# A nanobody interface with a phage envelope protein

The target is a phage envelope protein from a bacterial source, or possibly one domain of it.

Target sequence: MFTLQQIDELHARLGKAKTLALYVRSLHAIGVEHYESYVADGHSEYFGKDGYTIVSPPVHNPLVIADVSQPESFLQHLRRHELGETGYMDMSRGLAESGIEKWSVDAVGMTMTFYDMAGNAMLVNEIS

The binder is a nanobody of 125 residues, with the starting sequence: EVQLVESGGGLVQPGGSLRLSCAASGVTFPIIIGGWFRQAPGKGREFVATHTGTDGTTRTNYADSVKGRFTISRDNAGNSVYLQMNSLRAEDTAVYYCLFNVDDPDYFLRPYQYWGQGTQVTVSS

Structure prediction before any mutation:
């Protein structure tokens, strides 16, 4: 069974944009099938086989997620963060203001999906 | 170079108190959150407490098992985090690890997390 410590160790080595695919494959190798990260407080839920689940603590103070999504603003904030132009908190605030509730990473299918508060898929990326 | 220095562990009787400290040095990016985890022998690392700020918009979170007995705090600069542990029980025996989440822009979709080396707390008659 995987642990938060194992995930943190993988993230320390592989938590950058250009190593994302290897990070997700490494999570799968320790038994993570998918995980969800929530914009409101930054916590993540990791899911394995047989209903095994672990939950990280909050990463930041609560943010209010806008009820109406703004796709262009969302994509701009995400792109800037991917390029290293903004840090995690600036990205998180931008996504919250753009109506993004969470993103889900499917470690089996190697996809990442961003969702608004109504459950609409705002972006689906293949992880490569 | 970032270094975390933990202190305050030791041997204490049931019902006693200890205060843990953790100081971060060499940090060049903003610290988002400080906190504590613990690990008892033969068990996984367990969440204890987190503290998110020093600017008046502070949130604290506690594991159910420690609520009302433990208090987390941070100094004004946010580079040190403390855990006041009161009414200690045998089940609190563990190695306690501090952590800091740091907003390094090289990391994608999750901040970098530094862990301390751990300090032993033993609650025993």
């Amino acid at each position: 069974m995987f642990t938060l410590q194992q995930i943190d160790e993988l993230h320390a080595r592989l938590g950058k944009a250009k190593t994302l695919a290897l990070y997700v494959r490494s999570l799968h190798a320790i038994g993570v099938e998918h995980y969800e990260s929530y914009v409101a407080d930054g916590h993540s839920e990791y899911f394995g086989k047989d209903g095994y689940t672990i939950v990280s603590p909050p990463v930041h103070n609560p943010l209010v997620i806008a009820d109406v999504s703004q796709p262009e603003s969302f994509l701009q904030h995400l792109r800037r963060h991917e390029l290293g132009e903004t840090g995690y908190m600036d990205m998180s605030r931008g996504l919250a203001e753009s109506g993004i509730e969470k993103w889900s990473v499917d470690a089996v299918g190697m996809t990442m999906t961003f969702y608004d508060m109504a459950g609409n898929a705002m972006l689906v990326n293949e992880i490569s | 170079e970032v270094q975390l220095v933990e202190s305050g562990g030791g041997l204490v009787q049931p019902g006693g108190s200890l205060r843990l400290s953790c100081a971060a040095s060499g940090v060049t990016f903003p610290i988002i959150i400080g906190g504590w985890f613990r690990q008892a022998p033969g068990k996984g690392r367990e969440f204890v407490a987190t503290h998110t700020g020093t600017d008046g918009t502070t949130r604290t979170n506690y594991a159910d098992s420690v609520k009302g007995r433990f208090t987390i705090s941070r100094d004004n600069a946010g580079n040190s985090v403390y855990l006041q542990m009161n009414s200690l029980r045998a089940e609190d025996t563990a190695v306690y690890y501090c952590l800091f989440n740091v907003d390094d822009p090289d990391y994608f979709l999750r901040p970098y997390q530094y862990w301390g080396q751990g300090t032993q707390v033993t609650v025993s008659s």

The site combines target helices bearing Asp8, His11, His81 and Met89, the strand residues Trp103 and Met112, and several loops, including the stretch from Pro58 to Leu63. Residues are numbered sequentially along each chain, without an antibody numbering scheme. All structures and changes in binding described here come from computation, not from measurement.

## CDR3 and the helical face of the target

The first design mutates binder Asp103 to Phe. In CDR3, this aspartate lies against target Gly87, Tyr88 and Met89 and forms hydrogen bonds to the backbone of Tyr88 and Met89. With this mutation, predicted binding comes out far weaker than for the starting design, which remains the running best. The phenylalanine cannot be placed reliably in the model. Its ring cannot stand in for a carboxylate as a hydrogen-bond acceptor, a plausible reason for the loss.

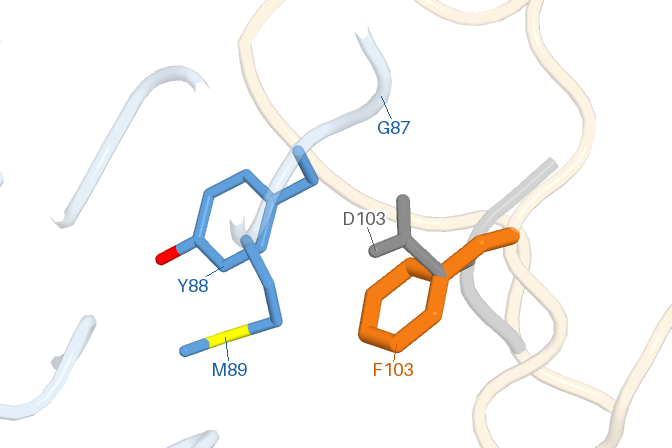
Binder Asp103 to Phe beside target Gly87, Tyr88 and Met89, with the old side chain in gray, the new one in orange and the target residues in blue. Only one of the repeated predictions is pictured each time, with dashes for its possible hydrogen bonds; the text counts only contacts that most of the models share.

The next design combines two CDR3 mutations, Tyr107 to Asn and Leu109 to Tyr. Tyr107 covers target His11, Ala12, Gly15 and Lys16 and bonds to the Ala12 backbone, while Leu109 occupies a pocket formed by target His81, Met91, Trp103 and Met112. Grafting the pair onto the running best is predicted to loosen its grip on the target greatly. Asn107 only grazes the surface, whereas Tyr109 adds contacts with target Leu78 and Phe114 and a hydrogen bond to Glu82. Lost packing at 107, crowding at 109, or both could be responsible.

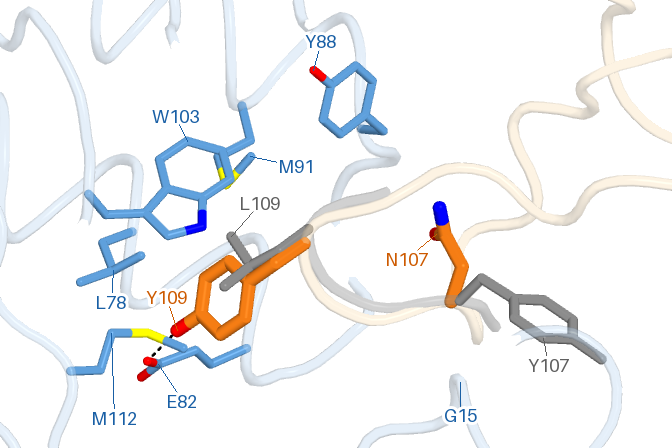
Binder Leu109 to Tyr and Tyr107 to Asn, with target Gly15, Leu78, Glu82, Met91, Trp103 and Met112.

Another design pairs Ile33 to Lys, in CDR1, with Leu109 to Asn. The isoleucine touches target Val59, and the leucine fills the pocket just described. By prediction, these mutations likely disfavor complex formation. Lys33 forms a hydrogen bond to the backbone of target Pro58, and Asn109 bonds to target Tyr35 and Trp103. Both positions trade nonpolar packing for polar contacts, which may not repay the cost of shedding water, though their separate effects are unknown.

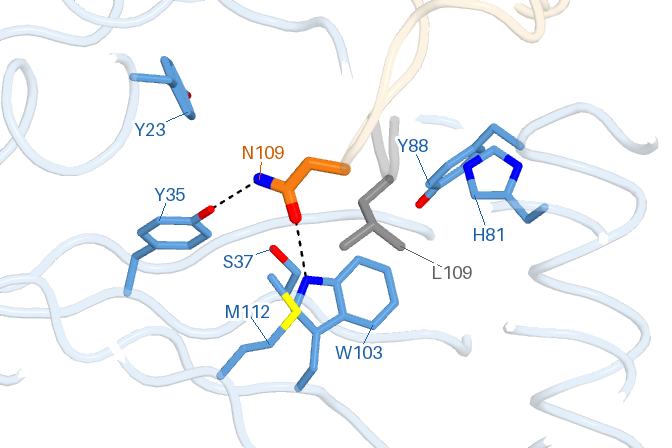
Binder Leu109 to Asn among target Tyr35, His81, Tyr88, Trp103 and Met112.

Binder Leu109 to Arg alters only the residue held between target His81, Met91, Trp103 and Met112. The computed change in binding is a large decrease. Arginine keeps the backbone hydrogen bond to target His81 and gains a salt bridge with Glu82, but neighboring binder Phe108 loses touch with target Leu78. A long, charged side chain seems poorly suited to this largely nonpolar pocket, even with an acidic partner nearby.

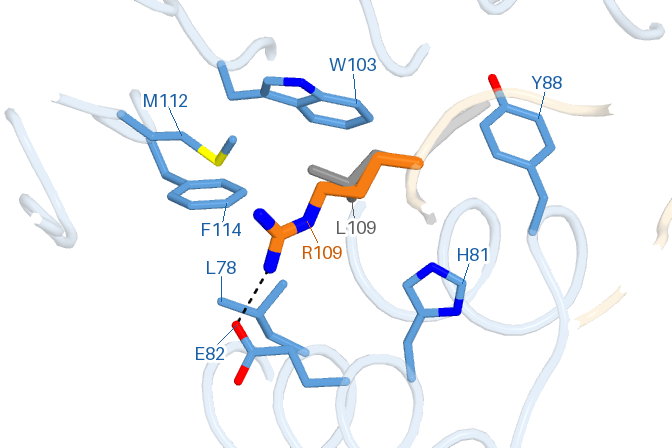
Binder Leu109 to Arg, with target Leu78, His81, Glu82, Trp103 and Met112.

Phe108 to Tyr and Tyr112 to Arg are then introduced together in CDR3. Phe108 shares a backbone hydrogen bond with target Gly15 and nests among Lys16, Ala17, Leu20, Leu78, His81 and Glu82; binder Tyr112 rests on target Ala12. The pair appears beneficial to predicted binding, and both mutations are carried forward in the new running best. Each new residue keeps the contacts of the old one, while binder Gln113 loses its hydrogen bond to target Asp8. The contacts do not explain the gain, and neither mutation can be credited alone.

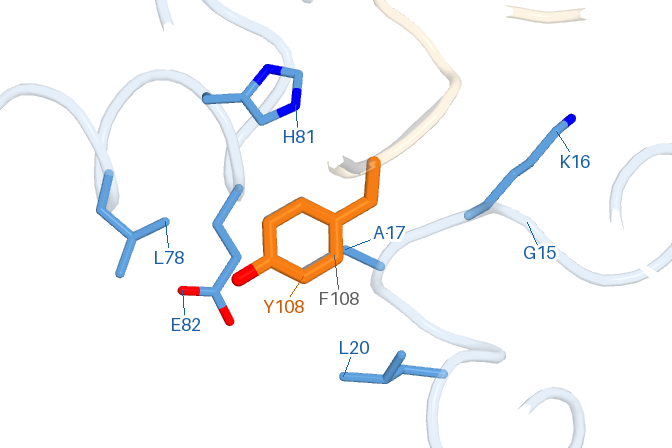
Binder Phe108 to Tyr among target Gly15, Lys16, Ala17, Leu20, Leu78, His81 and Glu82.

## The target segment from Gly84 to Arg93

Pro105 to Val changes a CDR3 residue that only skims target Gly84, Thr86 and Gly87. With valine, modelled binding comes out about equal to that of the running best, and proline is retained. Valine makes equally little contact, which suggests that this position contributes little directly to the interface.

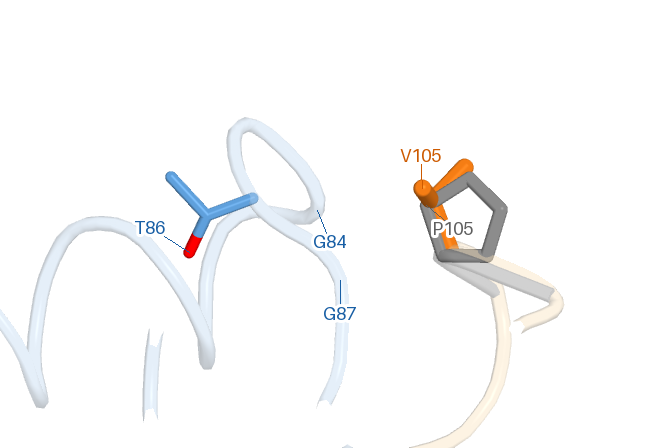
Binder Pro105 to Val near target Gly84, Thr86 and Gly87.

Binder Asp103 to Trp replaces the carboxylate bonded to the backbone of target Tyr88 and Met89. Placing it in the running best sharply loosens the predicted grip on the target. Tryptophan lies against target Thr86 and Gly87 without those hydrogen bonds, and binder Thr52 loses its contacts with target His60 and Asn61. As with phenylalanine, aromatic bulk seems no substitute for a small hydrogen-bond acceptor.

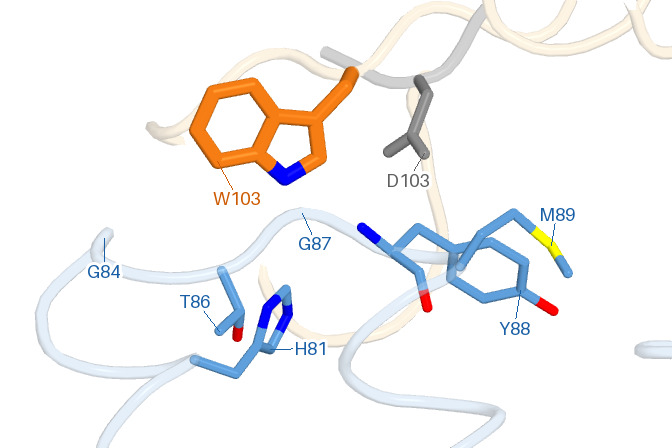
Binder Asp103 to Trp, with target Thr86, Gly87, Tyr88 and Met89.

In CDR2, Asp55 to Leu replaces a residue that forms a salt bridge with target Arg93. In the model, this mutation likely leaves complex formation about unaffected, and it is not kept. Leucine finds no lasting contact with the target. The salt bridge thus seems to add little, as is common when water competes for both charges.

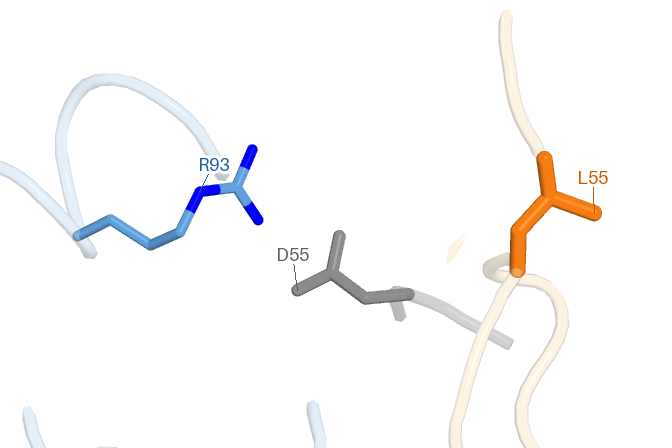
Binder Asp55 to Leu beside target Arg93.

## The N-terminal helix and the His60 loop of the target

Arg110 to Ser alters a CDR3 residue that forms a salt bridge with target Asp8 and meets His11 through packing and a backbone hydrogen bond. The computed change in binding is negligible, so arginine stays. Serine gives up the salt bridge but still touches and hydrogen-bonds to target His11. This charge pair also seems dispensable, at least while the histidine remains engaged.

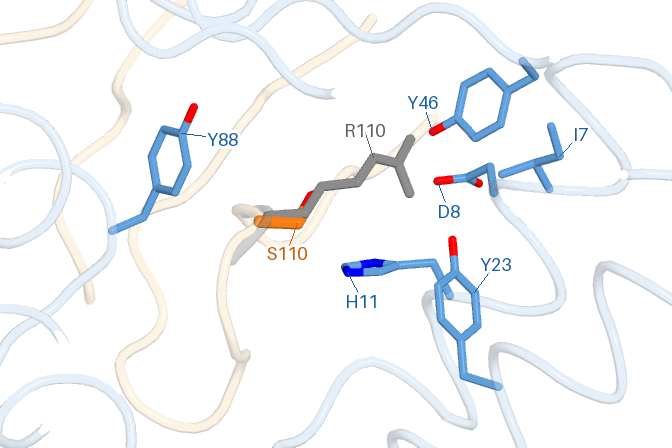
Binder Arg110 to Ser, with target Ile7, Asp8, His11 and Tyr88.

The next design combines Thr52 to Ser, in CDR2, with the reversion Tyr108 to Phe. Thr52 touches target His60 and bonds to Asn61, while binder Tyr108 sits between the target's Lys16 loop and His81 helix. The pair appears inconsequential for predicted binding and is not adopted. Ser52 keeps the hydrogen bond but loses the His60 contact, and Phe108 makes the same contacts as tyrosine. The hydroxyl at 108 may therefore be unnecessary, although the two mutations could offset each other.

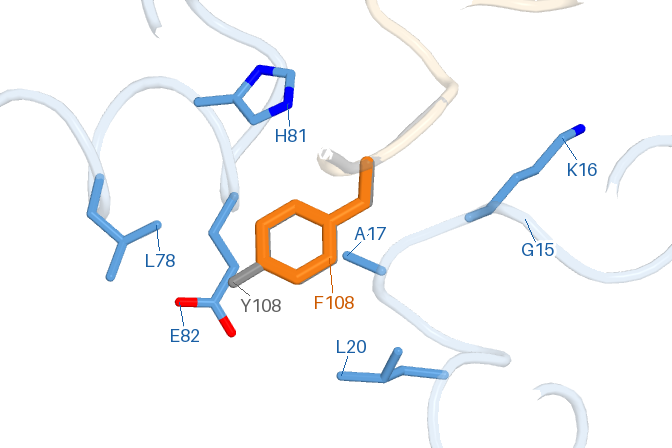
Binder Tyr108 to Phe among target Gly15, Lys16, Ala17, Leu20, Leu78, His81 and Glu82.

Binder Thr52 to Ile puts a larger, nonpolar side chain where threonine meets target His60 and Asn61. With this mutation, predicted binding comes out stronger than for the running best, and the design takes its place. Isoleucine extends along target Pro58, Val59, His60 and Asn61, bonding to Asn61 through its own backbone. Binder Thr54 and Thr57 also gain contacts with target Asn61, although some contacts elsewhere are lost. Fuller coverage of this loop than threonine or serine can offer probably accounts for the gain.

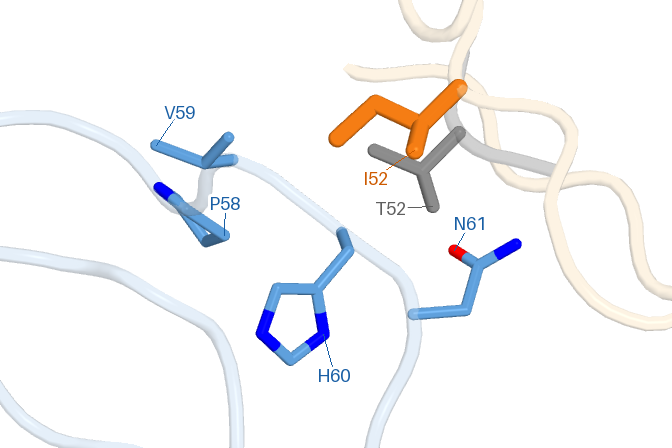
Binder Thr52 to Ile against target Pro58, Val59, His60 and Asn61.

## The surfaces around target Lys16, Trp103 and Met89

Binder Tyr107 to Arg replaces the ring lying over target His11, Ala12, Gly15 and Lys16. Grafting it onto the running best leaves the predicted grip essentially unchanged, and tyrosine is retained. Arginine touches target His11 and bonds to the backbone of His11 and Ala12, while binder Asp106 gains a salt bridge with target Lys16. These polar contacts may compensate for the lost aromatic packing.

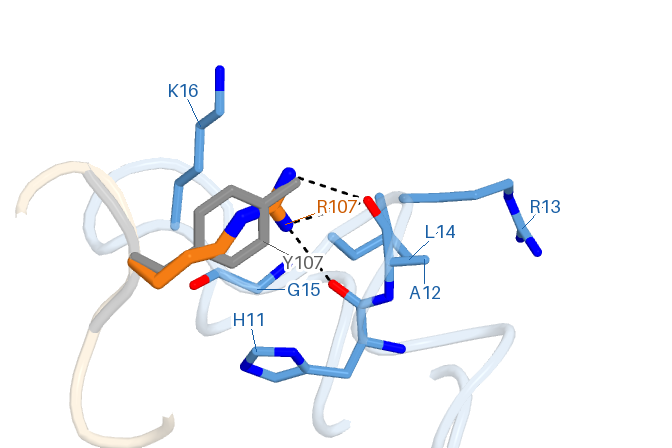
Binder Tyr107 to Arg along target His11, Ala12, Gly15 and Lys16.

Binder Leu109 to Trp enlarges the residue that sits against target Met91, Trp103 and Met112 and bonds through its backbone to His81. The mutation is expected to disfavor complex formation. Tryptophan reaches target Leu20, Leu78 and Phe114, but loses both the packing and the hydrogen bond with His81. Taken with the tyrosine, asparagine and arginine designs, this suggests that the pocket selects for size and shape as well as nonpolar character.

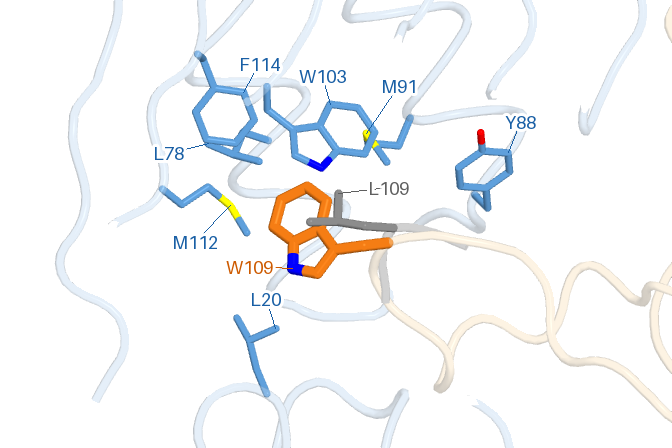
Binder Leu109 to Trp among target Leu20, Leu78, Met91, Trp103, Met112 and Phe114.

Ile32 to Leu, in CDR1, is next combined with Tyr107 to Arg. The isoleucine rests on target Met89, and the tyrosine on the target surface from His11 to Lys16. The predicted change in binding is a decrease. Leu32 still touches Met89, while Arg107 makes its backbone-directed hydrogen bonds again but now approaches the like charge of target Lys16. Since the arginine alone is about neutral, the loss probably stems from the altered branching at 32 or from the combination.

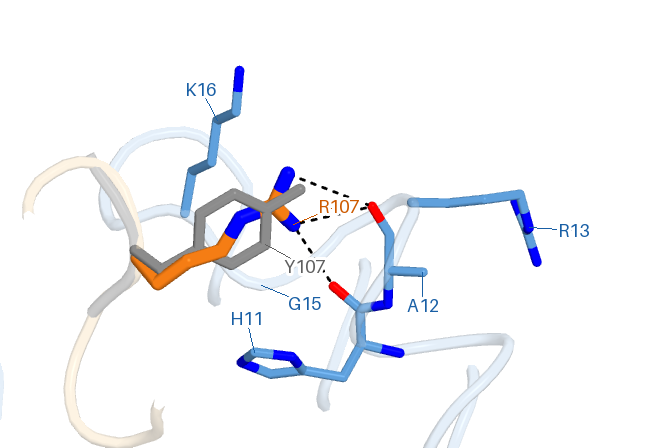
Binder Tyr107 to Arg, with target His11, Ala12, Arg13, Gly15 and Lys16.

A further design pairs binder Thr54 to Ala with Asp103 to Glu. Thr54, in CDR2, touches target His60 and Met89 and hydrogen-bonds to Asn61, while the aspartate holds the backbone of target Tyr88 and Met89. The pair appears highly detrimental to predicted binding. Ala54 makes no persistent target contact, and nearby binder Ile52 and Thr57 lose interactions with target Asn61. Glu103 still engages target Met89 but no longer Gly87 or Tyr88. Either a weakened CDR2 network or an overlong acidic side chain could explain the loss.

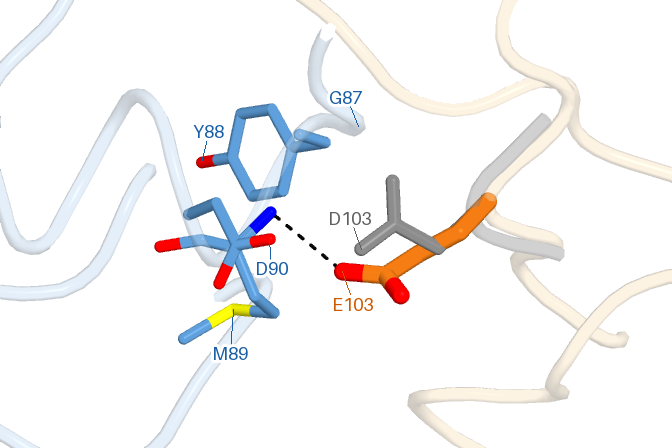
Binder Asp103 to Glu beside target Gly87, Tyr88, Met89 and Asp90.

## The interface as a whole

The best design overall carries Thr52 to Ile, Phe108 to Tyr and Tyr112 to Arg. It is predicted to bind better than the starting design, and its interface is modelled with confidence.

Final sequence: EVQLVESGGGLVQPGGSLRLSCAASGVTFPIIIGGWFRQAPGKGREFVATHIGTDGTTRTNYADSVKGRFTISRDNAGNSVYLQMNSLRAEDTAVYYCLFNVDDPDYYLRPRQYWGQGTQVTVSS

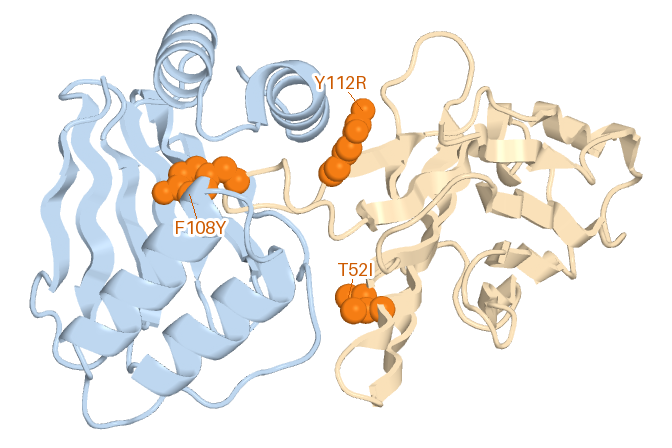
The whole final complex, with the target in pale blue, the binder in pale orange and the side chains that differ from the start as orange spheres.

In CDR3, the predictions favor a short carboxylate at binder position 103, facing the backbone of target Tyr88 and Met89, and a medium-sized aliphatic residue, leucine, in the pocket at 109. Phenylalanine and tyrosine make the same extensive contacts at 108, and the benefit of Tyr108 and Arg112 is seen only as a pair. Position 107 accepts tyrosine or arginine, both long enough to reach the backbone of target Ala12. In CDR2, the predictions favor isoleucine at 52, spread along the target's His60 loop. Combined mutations give more tentative support for keeping binder Ile32, Ile33 and Thr54.

Binder positions 55, 105 and 110 tolerate the replacements tried, so the salt bridges to target Arg93 and Asp8 seem secondary. The predictions argue most clearly against aromatic residues at 103 and against bulky, charged or polar residues at 109, even when these reach additional target residues.